# Redesigning an antibody Fv against a DUF5329 protein

The target is a DUF5329 domain-containing protein from the Solemya elarraichensis gill symbiont.

Target sequence: MEQVLKKAVNFSALIIVSSASAGLQPAEQEAIDHLLNFVSQTDCKINRNGSYHDGPEAVAHIQKKYDYFKDKIGSAEEFIDYSATKSAMSGKYYLVQCGQEEPGTTREWLLDELGNYRSRKN

Starting Fv, numbered sequentially along each chain: VH: EVQLLESGGDLIQPGGSLRLSCAASGVTLSKYYMSWVRQAPGKGLEWVSIILDSGETYYADSVKGRFTISRDNSKNTLYLQMHSLRAEDTAVYYCARSDDVSPMDVWGKGTTVTVSS VL: DIVMTQSPSFLSASVGDRVTITCRASQGIGIILAWYQQKPGKAPKLLIQAAGRLESGVPSRFSGSGSGTEFTLTISSLQPEDFATYYCQQHASVPLTFGQGTKVEIK

Co-folded model of the target and the binder:
């Protein structure tokens, strides 16, 4: 019987899904800090509930939600999902508008940047 | 210090109209979500309406079509315009500040609306 | 709509007792649940946000727990000033909804 490790993405047996504590590893914290800085410096506009916000306003909002959910956030992906994906109350997805491009979701925008960040670190 | 002060509560007949105000100090209302919450005599709390920082509004089913929430950013004041008032609208009305994930952390003292013939 | 159901509706206890109030949501709300205290003639006061995070100035005898649909408020050692009505509230979706309240009286 193979030992199933808690951090292995391939828990094929699903023998124990340890509800991993919401502890945040240093590498994930660094990734989250990168994403916060990325948002703060953007020239794109963030749409929340129909209103557009610049980078500094957007990061302030995301930081507030991060602080609210911090005990549930154990990865940069969870940070994006909890803090920067959609309004909790309205259910509307946050959008990002960069220049003349078609708006996309902040979720995909930040997942793309997370991938770029992690590639550069390797 | 953030303070909210409601006014405009009155005794009114069924079918009447009333406008409640909530004056804020120590906070810019347009940066937050603002709600009206009411409490009928001897009853629990009932959410009535919310206006988001974006200006988007939502209403409890019991008041849709009769009540309108709004704010005047230049006066830093929240309003609840009530039409077609009914006996069941009799309550103390509170305004409260919140945010997308933050609950109602600041409440006013309430203003009393009595709908009676 | 998400219905919030509190239990019990009324509770009488002695100073020093451990008191537990439960709140059930009809749908999952994660941790987007608040507890309020209301004393007679006063506006509600926020005690706990995020299901278990005490607001500044709230005595440590208060605690909250839960996630999803089941939540509790506990007062570990009831004090005379804890006489009040307690409400849970979900704010995960509109319409925002409160539990019906739990009135706590001190014997």
């Amino acid at each position: 019987m193979e030992q199933v490790l808690k951090k292995a993405v391939n828990f094929s047996a699903l023998i124990i899904v340890s509800s991993a504590s919401a502890g945040l590893q240093p590498a994930e914290q660094e990734a989250i800090d990168h994403l916060l800085n990325f948002v703060s410096q953007t020239d794109c506009k963030i749409n929340r509930n129909g209103s557009y916000h610049d980078g500094p306003e957007a990061v302030a909002h995301i930081q507030k939600k991060y602080d609210y959910f911090k005990d549930k956030i154990g990865s940069a992906e969870e940070f994006i999902d909890y803090s920067a994906t959609k309004s909790a109350m309205s259910g509307k997805y946050y959008l990002v508008q960069c220049g003349q491009e078609e708006p996309g979701t902040t979720r995909e925008w930040l997942l793309d940047e997370l991938g770029n960040y992690r590639s550069r670190k390797n | 210090e953030v303070q909210l002060l409601e006014s405009g509560g009155d005794l009114i007949q069924p079918g009447g109209s009333l406008r409640l105000s909530c004056a804020a100090s120590g906070v810019t209302l347009s940066k937050y979500y603002m709600s009206w919450v009411r409490q009928a005599p001897g009853k629990g709390l009932e959410w009535v309406s919310i206006i988001l920082d974006s200006g988007e509004t939502y209403y409890a089913d019991s008041v849709k079509g009769r009540f309108t929430i709004s704010r005047d950013n230049s006066k830093n004041t929240l309003y609840l315009q009530m039409h077609s008032l009914r006996a069941e609208d009799t309550a103390v009305y509170y305004c409260a500040r919140s945010d997308d994930v933050s609950p109602m952390d600041v409440w006013g003292k309430g203003t009393t609306v009595t709908v009676s013939s | 709509d998400i219905v919030m159901t509190q239990s019990p509706s009324f509770l009488s206890a002695s100073v020093g007792d451990r008191v537990t109030i439960t709140c059930r949501a009809s749908q999952g709300i994660g941790i987007i649940l608040a507890w309020y205290q209301q004393k007679p003639g006063k506006a509600p006061k926020l005690l706990i946000q995020a299901a278990g995070r005490l607001e500044s100035g709230v005595p440590s005898r208060f605690s909250g727990s839960g996630s999803g649909t089941e939540f509790t408020l506990t007062i570990s050692s009831l004090q005379p000033e804890d006489f009040a009505t307690y409400y849970c509230q979900q704010h995960a979706s509109v319409p925002l909804t409160f539990g019906q309240g739990t009135k706590v009286e001190i014997k």

Every structure and outcome here is a computed prediction, and none has been confirmed by experiment.

## The VH loops and target Met89

VH Y33H/D100A is the first step, and the prediction is a large impairment. VH Asp100 starts out with a salt bridge to target Lys65 and hydrogen bonds to target Ser87 and the backbone of Ala88 and Met89. Alanine has no carboxylate to make these bonds and only grazes target His61. Meanwhile, VH Tyr33 rests against target Met89, which the smaller histidine hardly reaches.

Losing the polar network is a plausible cause, but the two replacements arrive together and their costs cannot be separated. The starting design remains the template, meaning the best design so far, on which the next step builds.

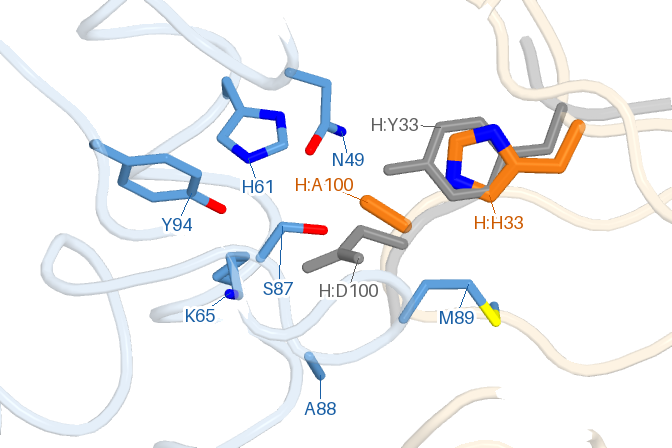
VH Y33H/D100A near target His61, Lys65, Ser87 and Met89, with old side chains in gray, new ones in orange and target residues in blue. In every panel, a dashed line is a polar contact in that particular model; only those that persist from model to model count as bonds in the text.

## CDR-L1 at the edge of the site

Swapping in VL G30D is predicted to make the Fv a stronger binder. Glycine makes no lasting contact here, whereas aspartate forms a salt bridge with target Lys72 and a hydrogen bond with target Tyr82. The benefit may come from having a side chain that reaches this patch, and this step alone cannot show whether its charge matters. VL Asp30 joins the template.

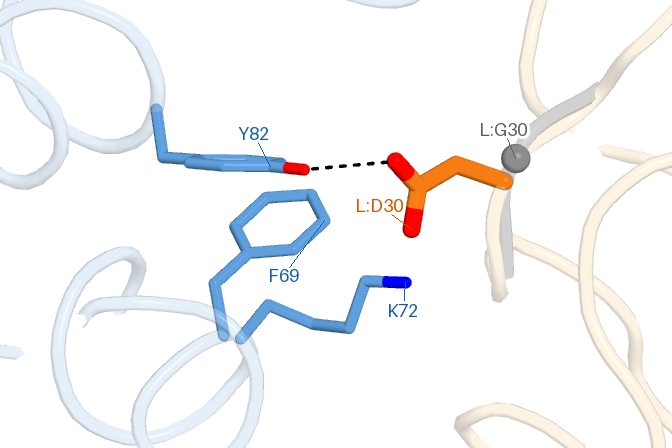
VL G30D beside target Phe69, Lys72 and Tyr82.

## Between the target's helix and the Met89 loop

If VH V101P/VL E55Q is introduced, the computed verdict for binding is no real change. Proline, compact and nonpolar like valine, sits against the same stretch of target helix at Lys65, Tyr68 and Phe69. VL position 55, in CDR-L2, has no lasting hold on the target with either side chain. Neither replacement is kept.

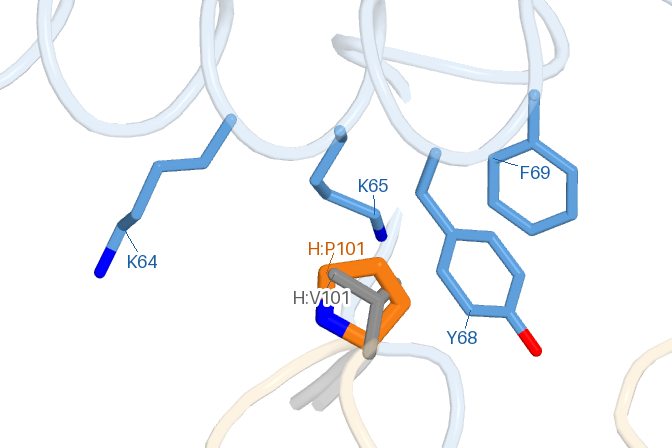
VH V101P with target Lys64, Lys65, Tyr68 and Phe69.

According to the prediction, the VH Y33W variant binds about as well as the template. Tryptophan covers target Met89 as tyrosine does, so this CDR-H1 position seems to accept either large aromatic ring. Nearby contacts are traded: VH Tyr58 reaches target Met89, while VH Asp53 and VH Asp100 lose their salt bridges to target Arg48 and Lys65. The template keeps tyrosine.

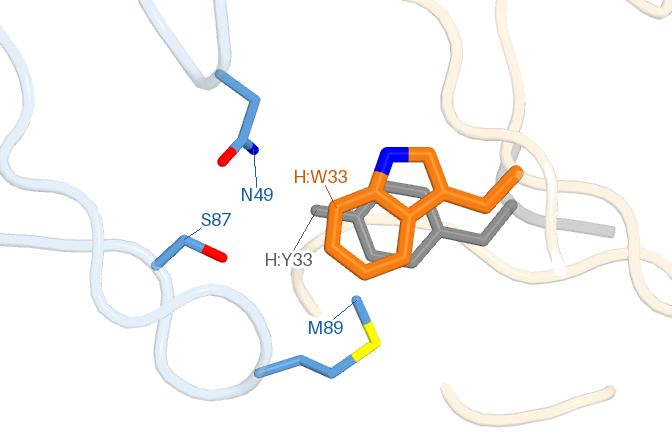
VH Y33W near target Asn49, Ser87 and Met89.

Swapped into the template, VH D100Q impairs predicted binding. Glutamine hydrogen bonds to target His61 and lies along target Lys65, but it gives up the salt bridge and the bonds to the target loop from Ser87 to Met89. This lone replacement shows that the position matters in the model. A short, negatively charged side chain probably suits a spot between a lysine and a loop's hydrogen bond donors better than a longer, neutral one. VH Asp100 stays.

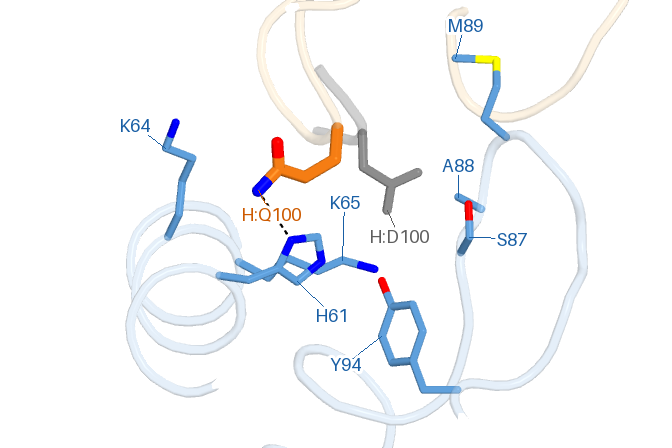
VH D100Q among target His61, Lys65, Ser87, Ala88 and Met89.

VL V94L is predicted to be a wash. Valine and leucine both lean on target Met89 from CDR-L3, so the extra carbon appears to add little to an existing hydrophobic contact. A hydrogen bond also appears between VH Tyr33 and target Asn49, without a clear benefit. The template is unchanged.

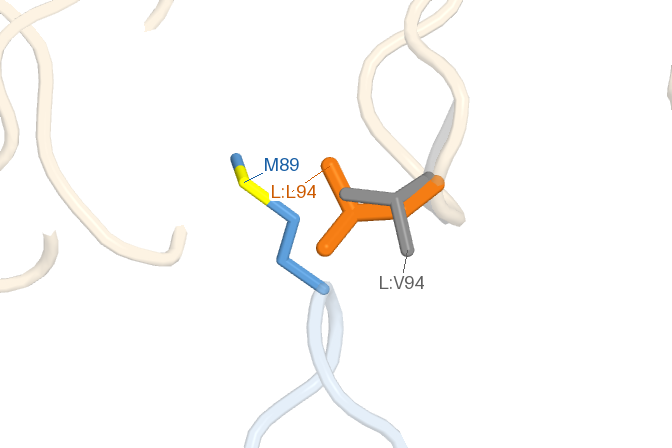
VL V94L next to target Met89.

Swapping in VH V101P/VL I32L is expected to strengthen binding. Proline preserves the valine's contacts with target Lys65, Tyr68 and Phe69. In CDR-L1, isoleucine meets only target Phe69, while leucine, which branches farther from the backbone, reaches Tyr68 too. Next to the proline, VH Asp100 gains a backbone hydrogen bond to target Lys64 and loses its bonds to target Ser87 and Met89.

A better fit against the helix's aromatic rings is a reasonable explanation. Proline brings no gain when paired with VL E55Q, which points to the leucine or to the combination, but leucine is not tested alone. Both replacements enter the template.

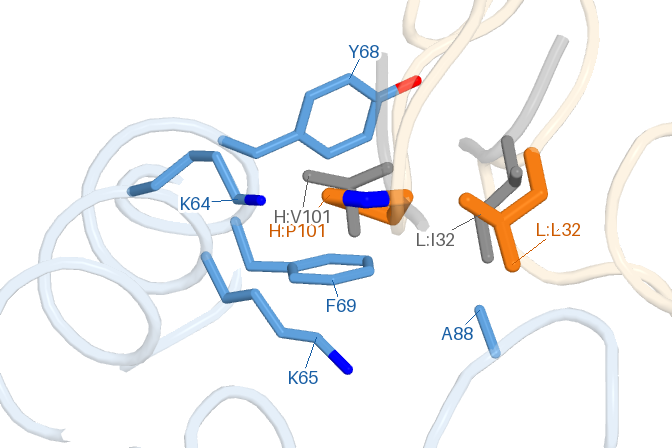
VH V101P/VL I32L with target Lys64, Lys65, Tyr68 and Phe69.

## CDR-H2, CDR-L3 and their neighbors

If VH L52F/P103M is introduced, the predicted verdict is impairment. In CDR-H2, phenylalanine keeps the leucine's contact with target Asn49 and adds target Ser90. In CDR-H3, methionine exchanges the proline's glancing contact with target Tyr68 for an equally faint one with Met89.

VH Asp100 also shifts, regaining its hydrogen bond to target Ser87 but losing its backbone bond to target Lys64 and some close packing. Removing a rigid proline may loosen the loop, although the bulkier phenylalanine could also be responsible. Both are dropped.

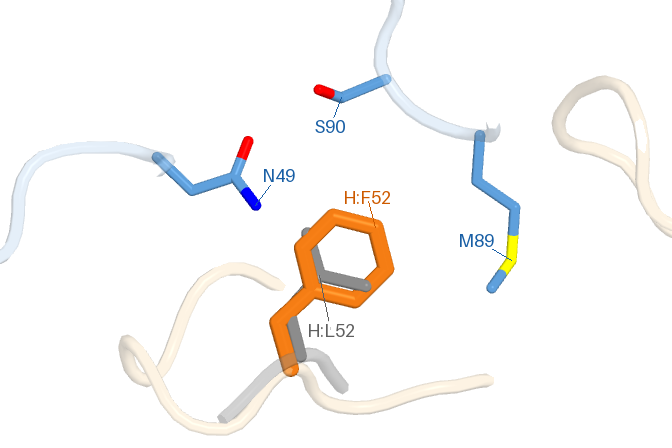
VH L52F near target Asn49, Met89 and Ser90.

The VL A92M variant is modelled as binding no differently from the template. Alanine only brushes target Ala88 and Met89. With methionine, this CDR-L3 position hydrogen bonds to target Met89, but the bond runs between backbones and does not use the longer side chain. VL Leu32 also loses touch with target Tyr68. Alanine stays.

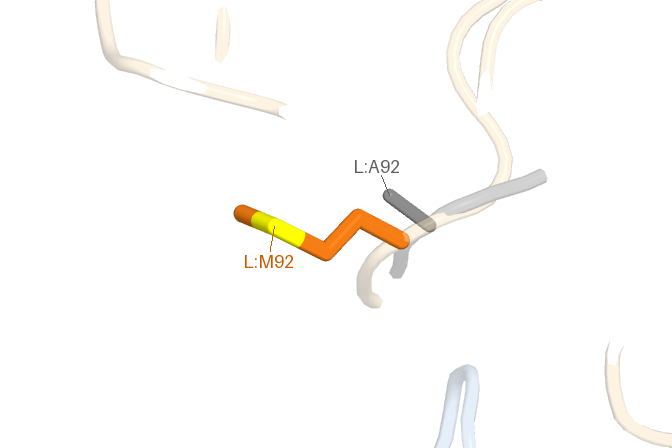
VL A92M, with no target residue close enough to be drawn.

Placed in the template, VH Y33F/VL L32R weakens computed binding. Phenylalanine retains the tyrosine's contact with target Met89. Arginine still meets target Phe69 but loses Tyr68, which VL Ile31 and VL His91 now contact, and VH Asp100 loses its backbone bond to target Lys64. A long, positive side chain may fit poorly on an aromatic patch flanked by lysines, though the missing tyrosine hydroxyl cannot be ruled out as a cause. Neither replacement is carried forward.

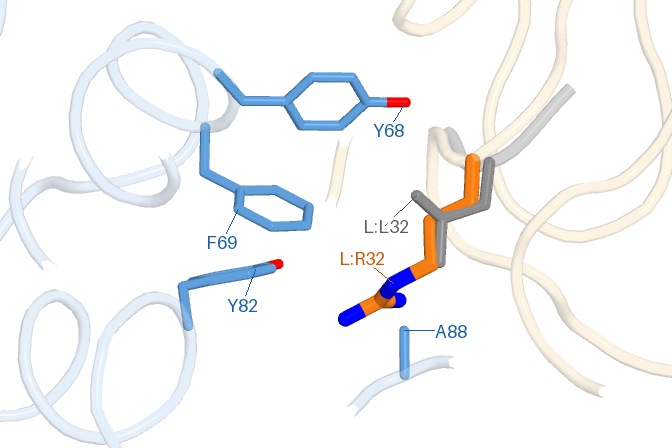
VL L32R with target Tyr68, Phe69, Tyr82 and Ala88.

For VL L96V, the prediction is a probable wash. The shorter valine still reaches target Met89 from CDR-L3. On the VH side of that methionine, VH Ile50 gains contact as VH Tyr33 loses it, suggesting that this hydrophobic cluster can absorb a small change in shape. The template keeps leucine.

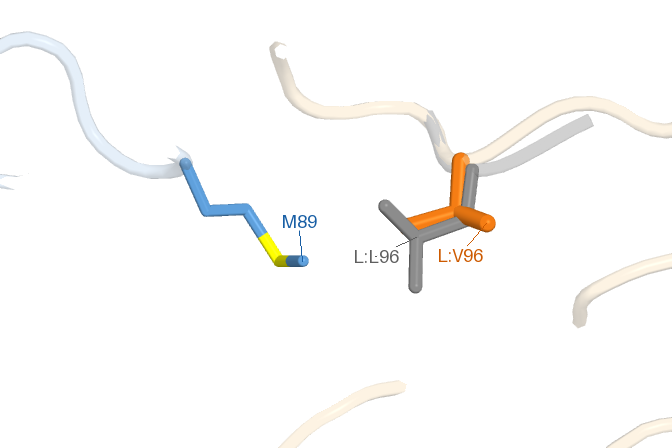
VL L96V next to target Met89.

## The VL loops beside target Tyr82 and Ala88

Swapping in VL D30K is predicted to leave an equally good binder. Lysine gives up the salt bridge to target Lys72 and the hydrogen bond to target Tyr82, yet it lies against the Tyr82 ring, as aspartate does in this template. Elsewhere, VL Gln49 gains a hydrogen bond to target Tyr68 while VL Leu32 slips off that ring.

Since reversing the charge is tolerated, the earlier gain over glycine probably does not depend on the salt bridge alone. Contact with target Tyr82 is what both side chains share. VL Asp30 remains.

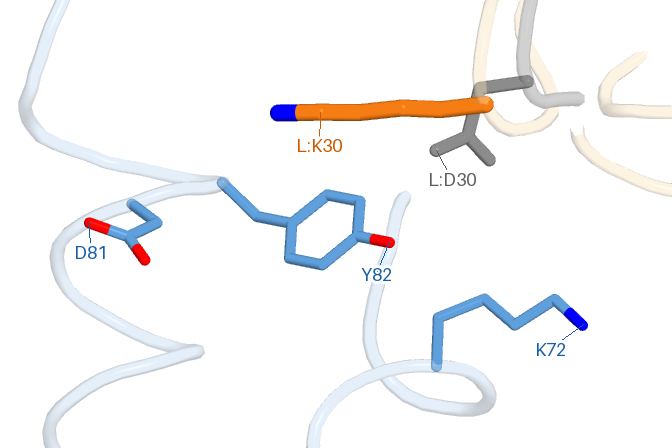
VL D30K beside target Lys72, Asp81 and Tyr82.

If VL A92P is introduced, the modelled verdict is impairment. Proline presses against target Ala88 and Met89 more fully than alanine does, so its own contacts do not explain the result. Its constrained backbone may reshape CDR-L3 and shift how the Fv sits. Consistent with that, VH Ile50 and VH Leu52 move onto target Met89, VH Leu52 leaves target Asn49, and VH Asp100 trades its hold on target His61 and Lys64 for a bond to Ser87. The replacement is discarded.

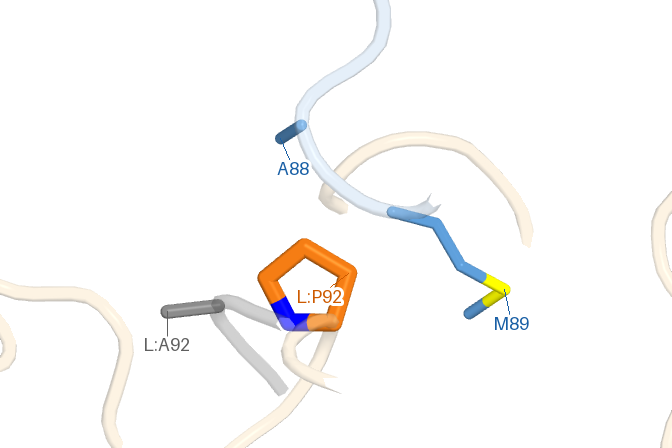
VL A92P with target Ala88 and Met89.

## The flanks of CDR-H3

According to the prediction, the VH S98L/S102K variant binds better than the template. Both serines only skim the target. VH Leu98 now nestles against target Met89, and VH Lys102 lies along target Tyr68, as the long hydrocarbon stem of a lysine can do on an aromatic ring. Target Tyr68 also gains a hydrogen bond from VL Gln49 and loses its contact with VL Leu32.

The longer side chains probably fill space that the serines leave open, though the share of each is unknown. Both join the template.

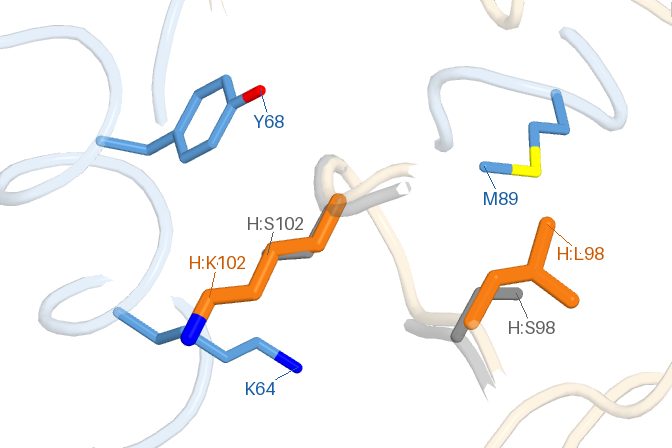
VH S98L/S102K near target Lys64, Tyr68 and Met89.

Swapped into this template, VH D99F does not appreciably alter predicted binding. The aspartate's salt bridge to target Lys64 gives way to a contact between phenylalanine and target His61. Its neighbor VH Asp100 loses its own contact with that histidine and its backbone bond to target Lys64. The new packing may roughly offset these losses. VH Asp99 is retained.

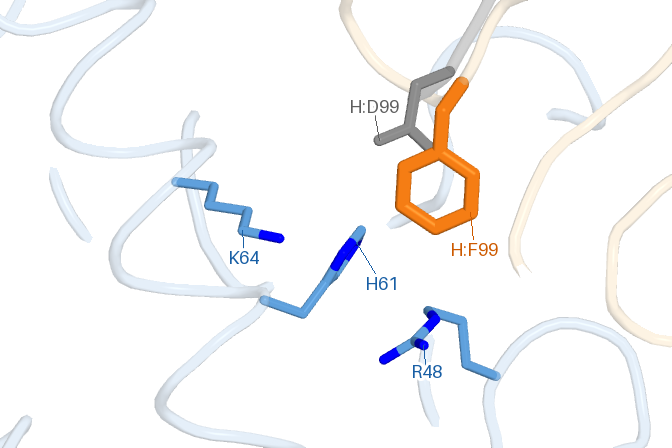
VH D99F with target Arg48, His61 and Lys64.

## The whole interface

The best design overall carries VH S98L/V101P/S102K and VL G30D/I32L. It is predicted to bind far better than the starting Fv, and its interface is modelled with confidence.

Final Fv: VH: EVQLLESGGDLIQPGGSLRLSCAASGVTLSKYYMSWVRQAPGKGLEWVSIILDSGETYYADSVKGRFTISRDNSKNTLYLQMHSLRAEDTAVYYCARLDDPKPMDVWGKGTTVTVSS VL: DIVMTQSPSFLSASVGDRVTITCRASQGIDILLAWYQQKPGKAPKLLIQAAGRLESGVPSRFSGSGSGTEFTLTISSLQPEDFATYYCQQHASVPLTFGQGTKVEIK

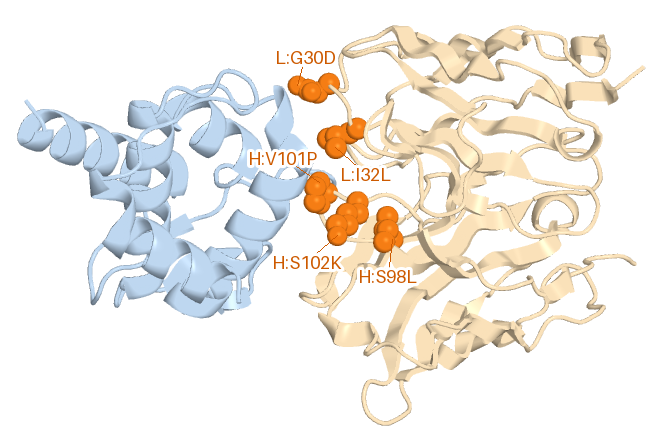
The final complex, with the target in pale blue, the binder in pale orange and the side chains that differ from the start as orange spheres.

The predictions favor a binder that covers two nonpolar features of the target. One is Met89, surrounded by VH Tyr33, VH Leu98, VL His91, VL Val94 and VL Leu96. A large aromatic suits VH position 33, and either valine or leucine serves at VL positions 94 and 96. The other is the helix face bearing target Tyr68 and Phe69, met by compact nonpolar side chains at VH Pro101, VL Ile31, VL Leu32 and VL Ala50, and by the long VH Lys102.

Among the polar contacts, the clearest preference is for aspartate at VH position 100, linking target Lys65 to the loop around Ala88. VH Asp53 and VH Glu56 pair with target Arg48 and Lys92, though neither is tested. Charge seems less important at VH position 99, which accepts phenylalanine, and at VL position 30, where either aspartate or lysine reaches target Tyr82.

The predictions argue against glutamine in place of VH Asp100, glycine at VL position 30 and proline at VL position 92. They also disfavor VH Y33H/D100A, VH L52F/P103M and VH Y33F/VL L32R, each judged only as a pair. The favored designs keep VH Asp100 and extend side chains toward target surface that is close by but not yet well covered.